Recognition of a FeoA-like domain by an antibody Fv

The surface covered by the binder was made largely of loops, bordered by short stretches of strand and part of a helix, and it mixed charged side chains with small nonpolar patches. It belonged to a ferrous iron transporter FeoA-like domain-containing protein from unclassified Methanocorpusculaceae. All structures and outcomes described here were computed, and none was measured in a laboratory.

Target sequence: MTSPLVTLNCIPCGSSATVASLEHGAEITKRLLELGITRGTDITVLGNAPLGDPMIVRVRGCQFAIRRNEAKNILMEIA

Starting Fv: VH: EVQLQQSGPELVKPGASVKISCKASGYTFTKYYMNWVKQSPEKSLEWIGEMIPQIGRATYNQNFKAKATLTVDQSSSTAYMQLKSLTSEDSAVYYCARLYRERGSGPNDRLDVWGTGTTVTVSS VL: DIQMTQSPASLSASVGATVTITCRTSENVFNRLAWYQQRQGKSPQLLVYAASNLADGVPSRFSGSGSGTQYSLKINSLQSEDVARYYCQHLHYPPYTFGGGTQLEIK

In silico complex, binder last:
């Protein structure tokens, strides 16, 4: 676990990373958990919606929109 | 061998603070997260929080955010937990525990090594 | 937060018996569940992780099973050294809560 750690909000378009840590108690984190986003989940950033927010990501083969204020609460490990 | 050696017992008065140390040996300190767990006299276990030593960032159980502060000293491979404004409800044994996780193996998180425990007694 | 209901709270059995401890979770934890043993006066020790994987050095008479919201720890051929308190813990999302514990005694 010496890989760089950054928030999901900062992962470049076209890049993938693995969820390293989640904040406790955040209301926005609960929605992400329902989408199956937990520690160890791989996320690929595909881009943004036309207005720059939300981000568009792929998780387990499905595409989801994640708002940037949600993404800043998700710590990611880059391989 | 991987070991987590905790500081000795503390007998303190209400309102005081204590700082518990957890010295890691036998592994690369920054490669693993460090958890802290409270064991009450009734033997219940409560997760306090998790420290990422590489970046010095902690995630807390919301119930402990006002009580506990987690820090690390990478140079001495030591994690710390400070407990403030102590009351009799804080009398417990406190453990550090290493989070082990294998990359790419699915959900395999576990607290594989536990510290020696630190008993905190808050006098009445 | 995920609620962890562990049963029974205490258990007494003879050497050689088979015992089962259960852990029910308030929502699916996707096999992100560990079992720990704590002998009197000692620190907890990992027994099982990922619901069913035995930790290194743990005797094969211990096994974990379950999925979804129900998980079990089974001890076959109970030995006198198995007297301890047992806990489950989920590692799905914070807070990473523990079951209430089960005290195992020998008759």
């Amino acid at each position: 676990m010496t890989s760089p750690l950054v928030t999901l909000n900062c992962i470049p378009c076209g890049s993938s990373a693995t969820v390293a840590s989640l904040e406790h108690g955040a209301e926005i984190t609960k929605r992400l958990l329902e989408l199956g986003i937990t520690r160890g989940t791989d996320i690929t950033v595909l881009g943004n919606a036309p207005l720059g927010d939300p981000m568009i990501v792929r998780v387990r083969g499905c595409q989801f929109a994640i708002r940037r204020n949600e993404a800043k609460n998700i710590l990611m490990e880059i391989a | 061998e991987v070991q987590l050696q905790q500081s000795g017992p503390e007998l303190v008065k209400p309102g005081a603070s204590v700082k518990i140390s957890c010295k890691a040996s036998g592994y690369t300190f920054t490669k693993y997260y460090m958890n802290w767990v409270k064991q009450s006299p009734e033997k219940s276990l409560e997760w306090i929080g998790e420290m990422i030593p590489q970046i010095g960032r902690a995630t807390y159980n919301q119930n402990f955010k006002a009580k506990a502060t987690l820090t690390v000293d990478q140079s001495s491979s030591t994690a710390y937990m400070q407990l403030k404004s102590l009351t009799s409800e804080d009398s417990a044994v406190y453990y550090c525990a290493r989070l082990y996780r294998e990359r790419g193996s699915g959900p395999n998180d576990r607290l594989d090594v536990w510290g020696t425990g630190t008993t905190v007694t808050v006098s009445s | 937060d995920i609620q962890m209901t562990q049963s029974p709270a205490s258990l007494s059995a003879s050497v050689g018996a088979t015992v089962t401890i259960t852990c029910r979770t308030s929502e699916n934890v996707f096999n992100r569940l560990a079992w720990y043993q704590q002998r009197q006066g000692k620190s907890p020790q990992l027994l099982v992780y990922a619901a069913s994987n035995l930790a290194d050095g743990v005797p094969s008479r211990f096994s974990g099973s379950g999925s979804g919201t129900q998980y079990s720890l089974k001890i076959n051929s109970l030995q006198s050294e198995d007297v301890a308190r047992y806990y489950c813990q989920h590692l799905h999302y914070p807070p990473y809560t523990f079951g209430g514990g089960t005290q195992l005694e020998i008759k």

Numbering runs sequentially along each chain. The prefixes H: and L: mark the binder's heavy and light chains, and unprefixed residues belong to the target.

In the starting model, H:Glu50 and H:Asp109 formed salt bridges with Arg39, while H:Arg57 paired with Glu23 and H:Arg101 with Glu77. H:Gln54 and H:Ile55 lay against Leu5, L:Tyr93 rested on Leu33, and L:Pro94 and L:Pro95 met His24. Each trial mutated the reference, meaning the best design so far, and was compared with it. The starting Fv was the first reference.

When H:Thr30 was changed to Ser and H:Glu50 to Leu, predicted binding became far poorer. No reliable complex could be modelled. H:Thr30 had made no lasting contact, whereas H:Glu50, in CDR-H2, had paired with Arg39. Leucine cannot balance a positive charge, which made the lost salt bridge the likelier cause, although the mutations were not separated.

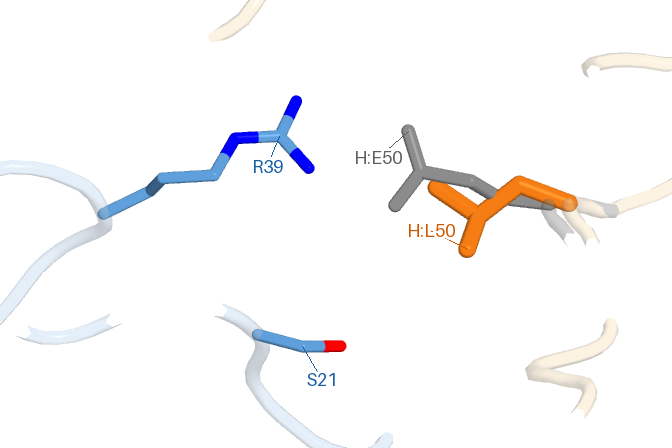
H:Glu50 to Leu, laid onto the reference pose near Ser21 and Arg39, with the old side chain gray, the new one orange and target residues blue. These views use one predicted model apiece and draw its polar contacts as dashes; the text follows the consensus of the predictions, so the two can differ.

The variant with L:Arg32 to Tyr and L:Tyr96 to Ser behaved as a weaker binder in the prediction. In CDR-L1, the arginine's hydrogen bond to Thr38 gave way to a tyrosine that only grazed Arg39. In CDR-L3, serine lost the slight contact L:Tyr96 had made with Arg39. New packing of H:Gln62 on His24 apparently did not compensate.

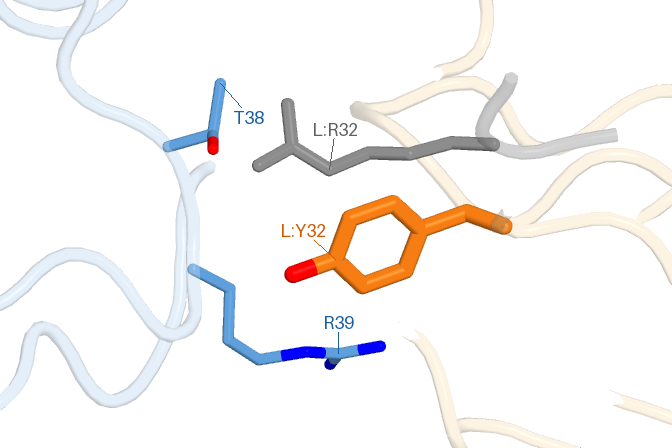
L:Arg32 to Tyr, with Thr38 and Arg39.

Mutating L:Pro94 to Ser likely made the Fv a looser binder. The proline had packed on His24, and the serine hydrogen-bonded to it instead, while H:Leu99 gained contact with Arg39 and L:Phe30 with Leu35 and Gly36. Despite these additions, the result suggested that proline's nonpolar ring, or its restraint of the CDR-L3 backbone, was worth more.

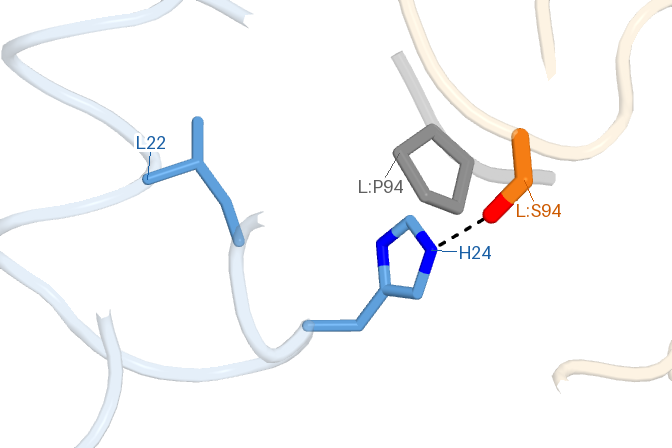
L:Pro94 to Ser, with Leu22 and His24.

With H:Arg57 changed to Lys and L:Tyr93 to Trp, binding was expected to be better. Lysine preserved the CDR-H2 salt bridge to Glu23, and the larger tryptophan ring in CDR-L3 reached Thr38 as well as Leu33. H:Tyr33 also settled against Ala20, and H:Gln62 against His24 and Gly25. Broader packing may have helped, but neither mutation could be credited alone. This variant became the reference.

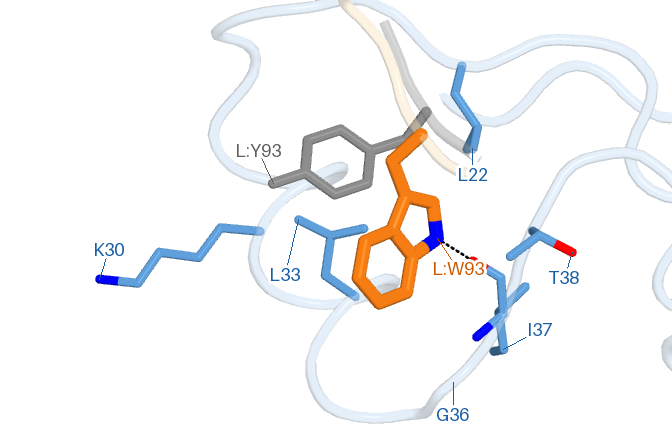
L:Tyr93 to Trp, with target residues including Leu22, Leu33 and Thr38.

The variant carrying H:Tyr33 to Met and H:Ile55 to Tyr was modelled as a severely compromised binder. Its placement on the target was uncertain. H:Tyr33, in CDR-H1, had packed on Ala20 and hydrogen-bonded to its backbone, and H:Ile55 had fitted against Leu5 and Leu75. Methionine lacks the hydroxyl for that bond, and tyrosine may have been too bulky for the leucine patch.

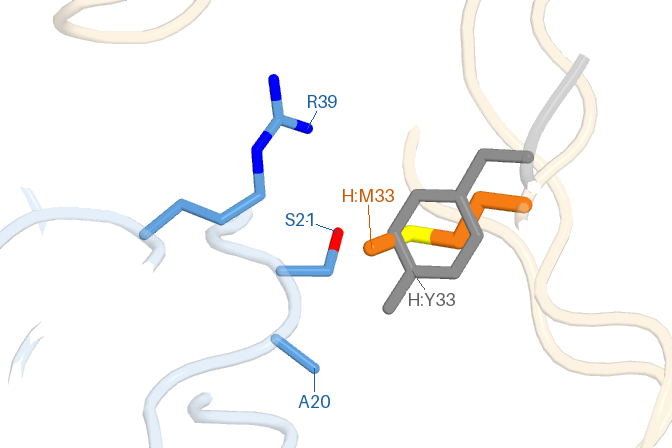
H:Tyr33 to Met, with Ala20, Ser21 and Arg39.

Changing H:Tyr33 to Phe and L:Trp93 to Ile probably loosened binding. Phenylalanine kept the packing on Ala20 without the hydrogen bond, and isoleucine touched Leu33 but fell short of Thr38. H:Ile55 also left Leu5, while L:Arg32 gained a bond to the backbone of Arg39. Both mutations removed an interaction, so either could have been responsible.

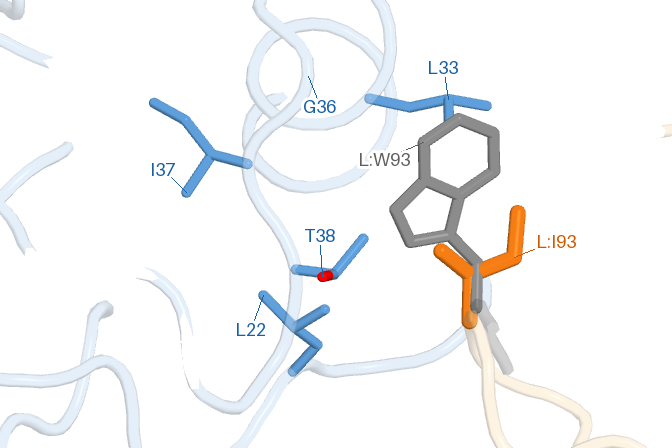
L:Trp93 to Ile, with target residues including Leu22, Leu33 and Thr38.

Once H:Ile52 was mutated to Val and L:Pro94 to Gln, computed binding was much poorer. The model no longer settled on a dependable arrangement. H:Ile52, in CDR-H2, had only brushed Leu5, Ser21 and Leu75, whereas L:Pro94 had packed on Leu22 and His24. The earlier serine result cast suspicion on the loss of proline, though the shorter valine may have contributed.

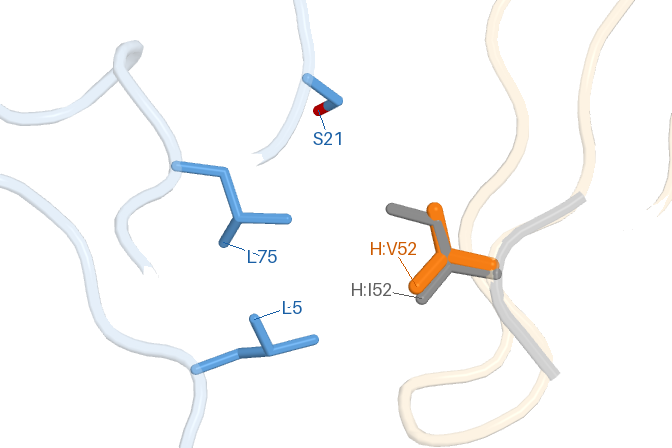
H:Ile52 to Val, laid onto the reference pose near Leu5, Ser21 and Leu75.

The variant combining H:Thr59 to Val with L:Pro94 to Leu was predicted to be a far weaker binder. It too lacked a credible bound structure. H:Thr59, in CDR-H2, had lain against Glu23, where valine would put a methyl group in place of a hydroxyl near a charge. Leucine offered Leu22 and His24 a nonpolar partner, but without proline's compact shape and rigidity. Either change could have disturbed the fit to this target loop.

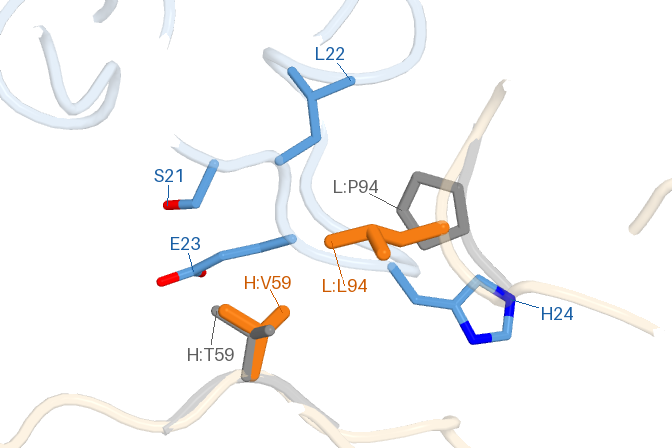
L:Pro94 to Leu and H:Thr59 to Val, laid onto the reference pose beside Ser21, Leu22, Glu23 and His24.

H:Tyr33 to Trp likely left the Fv binding less tightly. The larger ring covered Ser21 and Arg39 along with Ala20, but the hydrogen bond to the Ala20 backbone disappeared. L:Arg32 and L:Tyr96 gained bonds to Arg39, and L:His92 packed on Thr38. Since this mutation stood alone, it suggested that tyrosine's size and hydroxyl suited the site better than extra aromatic surface.

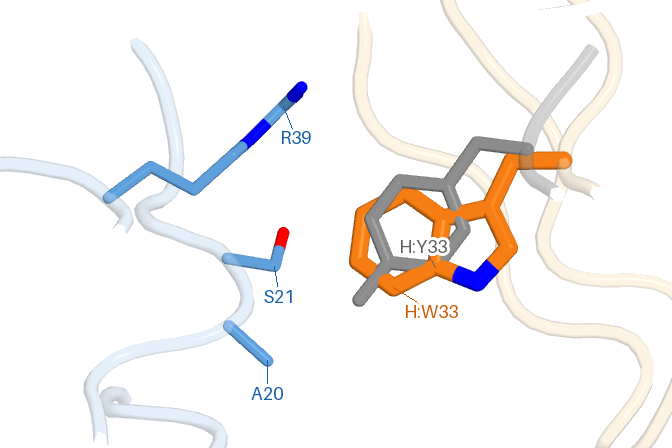
H:Tyr33 to Trp, with Ala20, Ser21 and Arg39.

When H:Gln54 became Trp and H:Arg103 became Thr, predicted binding fell sharply. No trustworthy pose emerged. The glutamine, in CDR-H2, had hydrogen-bonded to Thr2 and the Ser3 backbone while packing on Leu5. The arginine, in CDR-H3, had bonded to Thr18 and lain on Ala79. A bulky ring and a short side chain seemed poor substitutes for these flexible polar residues near the target's two termini.

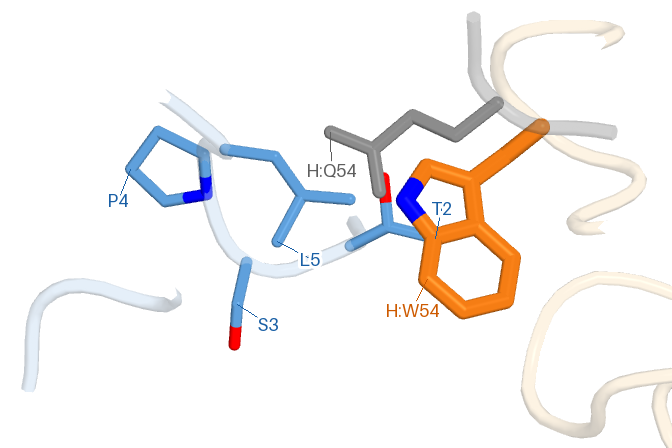
H:Gln54 to Trp, with Thr2, Ser3, Pro4 and Leu5.

The variant with H:Ser105 to Gly and L:Trp93 back to Tyr behaved as an improved binder in the model. The serine had made no persistent contact, but glycine formed a backbone-to-backbone hydrogen bond with Gly40, perhaps because it let CDR-H3 bend more freely. H:Arg103 gained a salt bridge to Glu77, and H:Arg101 no longer held its charge close to that of Arg39. Tyrosine kept Leu33 and gave up Thr38, so the tryptophan's extra reach appeared dispensable. The mutations were not tested apart, and both entered the new reference.

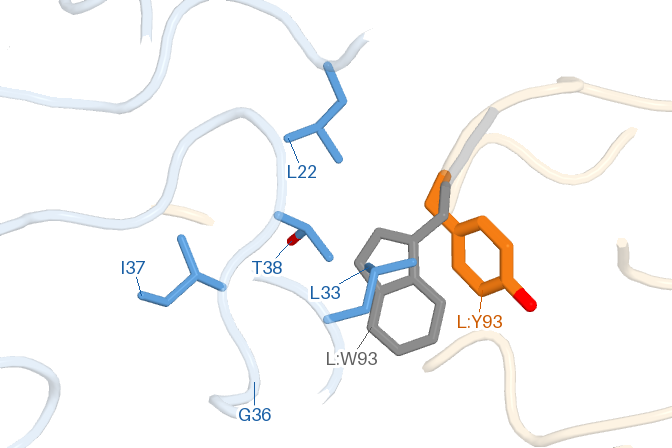
L:Trp93 to Tyr, with target residues including Leu22, Leu33 and Thr38.

L:His92 to Tyr likely made binding neither tighter nor looser. This CDR-L3 position went from grazing Thr38 to packing on it, and L:Arg32 gained a bond to the Arg39 backbone. The added contacts brought no evident benefit, and the histidine was retained.

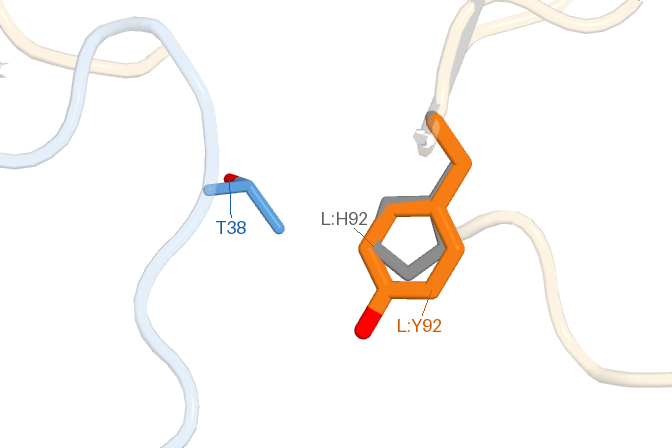
L:His92 to Tyr, with Thr38.

With H:Tyr33 mutated to Phe and H:Asp109 to Asn, binding was expected to be poorer. Phenylalanine again packed on Ala20 without bonding to its backbone. In CDR-H3, the neutral asparagine made only slight contact with Arg39, where aspartate had formed a salt bridge. Both changes preserved shape while removing a polar interaction, and a hydrogen bond gained between L:Arg32 and Thr38 evidently did not offset them.

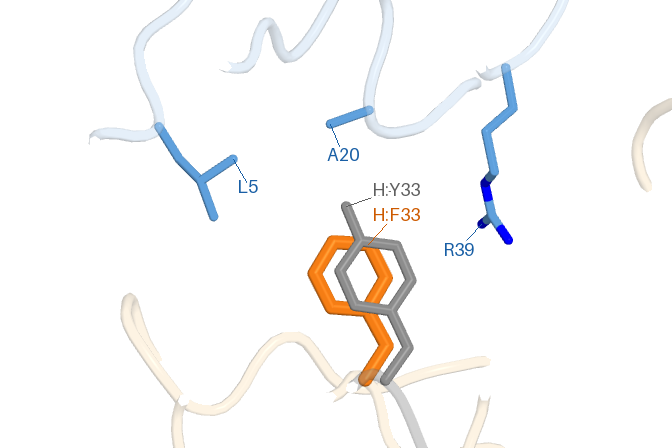
H:Tyr33 to Phe, with Leu5, Ala20 and Arg39.

The variant bearing H:Arg101 to Leu and L:Tyr93 to Leu was computed to be a greatly impaired binder. It could not be placed convincingly. H:Arg101, in CDR-H3, had packed on Arg39 and paired with Glu77, and L:Tyr93 had covered Leu33. The leucines removed both a complementary charge and an aromatic face, and their shares in the loss remained unknown.

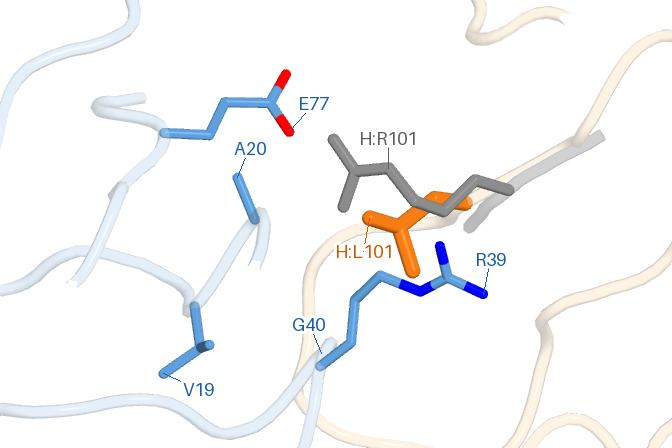
H:Arg101 to Leu, with target residues including Arg39, Gly40 and Glu77.

H:Arg103 to Tyr together with L:Tyr93 to Phe probably made the Fv a much looser binder. The bound arrangement was again unresolved. H:Arg103 had packed on Glu77 and Ala79 and formed a salt bridge with the former, which tyrosine could not reproduce. Phenylalanine retained a ring for Leu33, so the arginine seemed the likelier loss, although a role for the L:Tyr93 hydroxyl was not excluded.

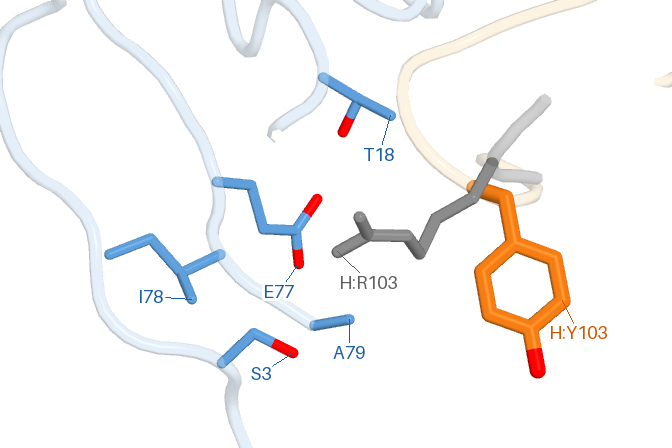
H:Arg103 to Tyr, laid onto the reference pose near target residues including Thr18, Glu77 and Ala79.

When L:Tyr96 was changed to Asp, predicted binding was comparable. Packing on Arg39 was exchanged for a salt bridge. H:Tyr33 switched its hydrogen bond from Ala20 to Glu77, and H:Arg101 met Gly40 but brought its charge near Arg39 again. H:Ile55 lost Leu75, and H:Gln62 lost Gly25. Gains and losses may have cancelled, particularly as Arg39 already had acidic partners. The reference kept its tyrosine.

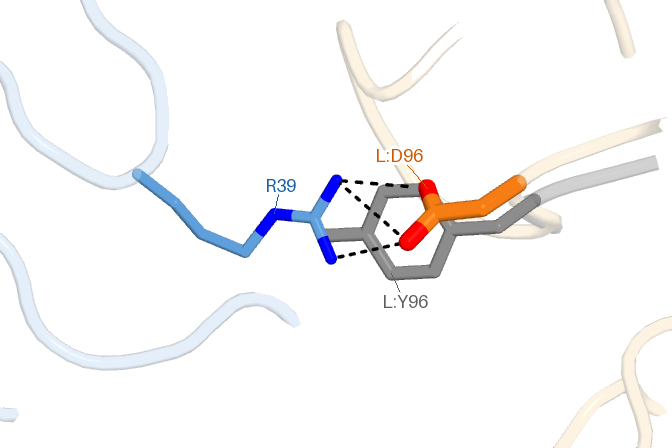
L:Tyr96 to Asp, with Arg39.

The variant H:Gly104 to Arg was modelled as a better binder. The glycine had merely skimmed Thr18, Gly40 and Asp42, whereas arginine extended from CDR-H3 to form a salt bridge with Asp42. H:Arg103 lost its salt bridge to Glu77 but gained a backbone hydrogen bond to Thr18, and H:Arg101 stopped packing on Arg39. Engaging a previously unpaired acid plausibly explained the gain, and the mutation was kept.

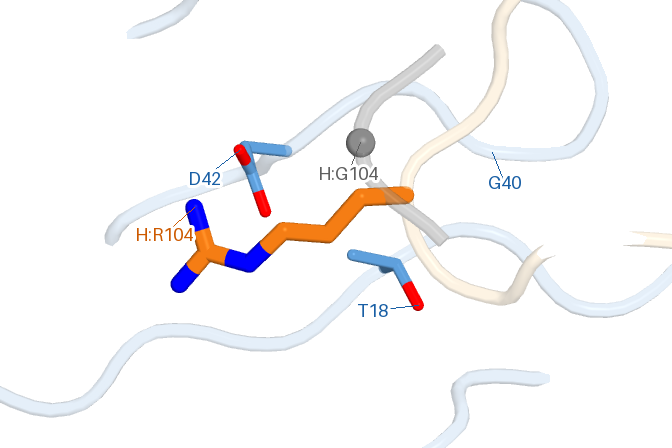
H:Gly104 to Arg, with Thr18, Gly40 and Asp42.

That variant was the best design overall. It differed from the start by H:Arg57 to Lys, H:Gly104 to Arg and H:Ser105 to Gly, had a confidently modelled interface, and was predicted to bind far better than the starting Fv.

Final Fv: VH: EVQLQQSGPELVKPGASVKISCKASGYTFTKYYMNWVKQSPEKSLEWIGEMIPQIGKATYNQNFKAKATLTVDQSSSTAYMQLKSLTSEDSAVYYCARLYRERRGGPNDRLDVWGTGTTVTVSS VL: DIQMTQSPASLSASVGATVTITCRTSENVFNRLAWYQQRQGKSPQLLVYAASNLADGVPSRFSGSGSGTQYSLKINSLQSEDVARYYCQHLHYPPYTFGGGTQLEIK

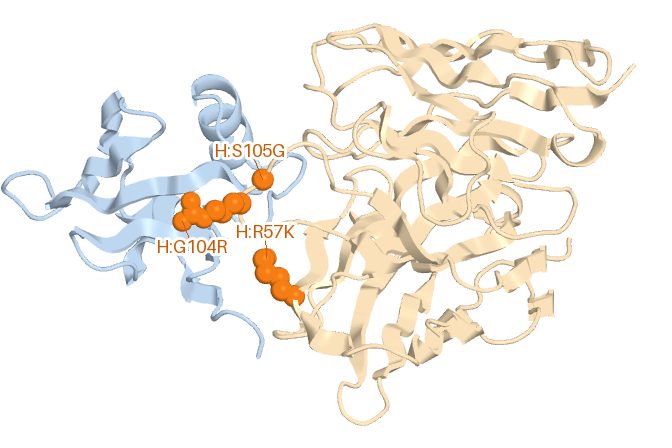
The final complex, with the target pale blue, the binder pale orange and side chains that differ from the start as orange spheres.

For this target, the predictions favored matching charges across the interface. Arg39 was met by acids at H:50 and H:109, Glu23 by lysine or arginine at H:57, Glu77 by H:Arg101 and Asp42 by H:Arg104. Beside these, the preferred designs kept the long H:Arg103 along Thr18, Glu77 and Ala79, and a glycine at H:105 bonded to the backbone of Gly40.

They also favored particular shapes: tyrosine at H:33 against Ala20, proline at L:94 against Leu22 and His24, and tyrosine or tryptophan at L:93 over Leu33. The polar H:Gln54 and aliphatic H:Ile55 served the region around Leu5. Support was most direct for H:Tyr33, L:Pro94 and H:Arg104, each examined by a single mutation, while the other preferences rested on paired changes. The predictions argued against neutralizing the paired charges, replacing L:Pro94 or H:Tyr33, and putting large rings at H:54 or H:55. Additional contacts at L:92, or another acid beside Arg39, offered no predicted advantage.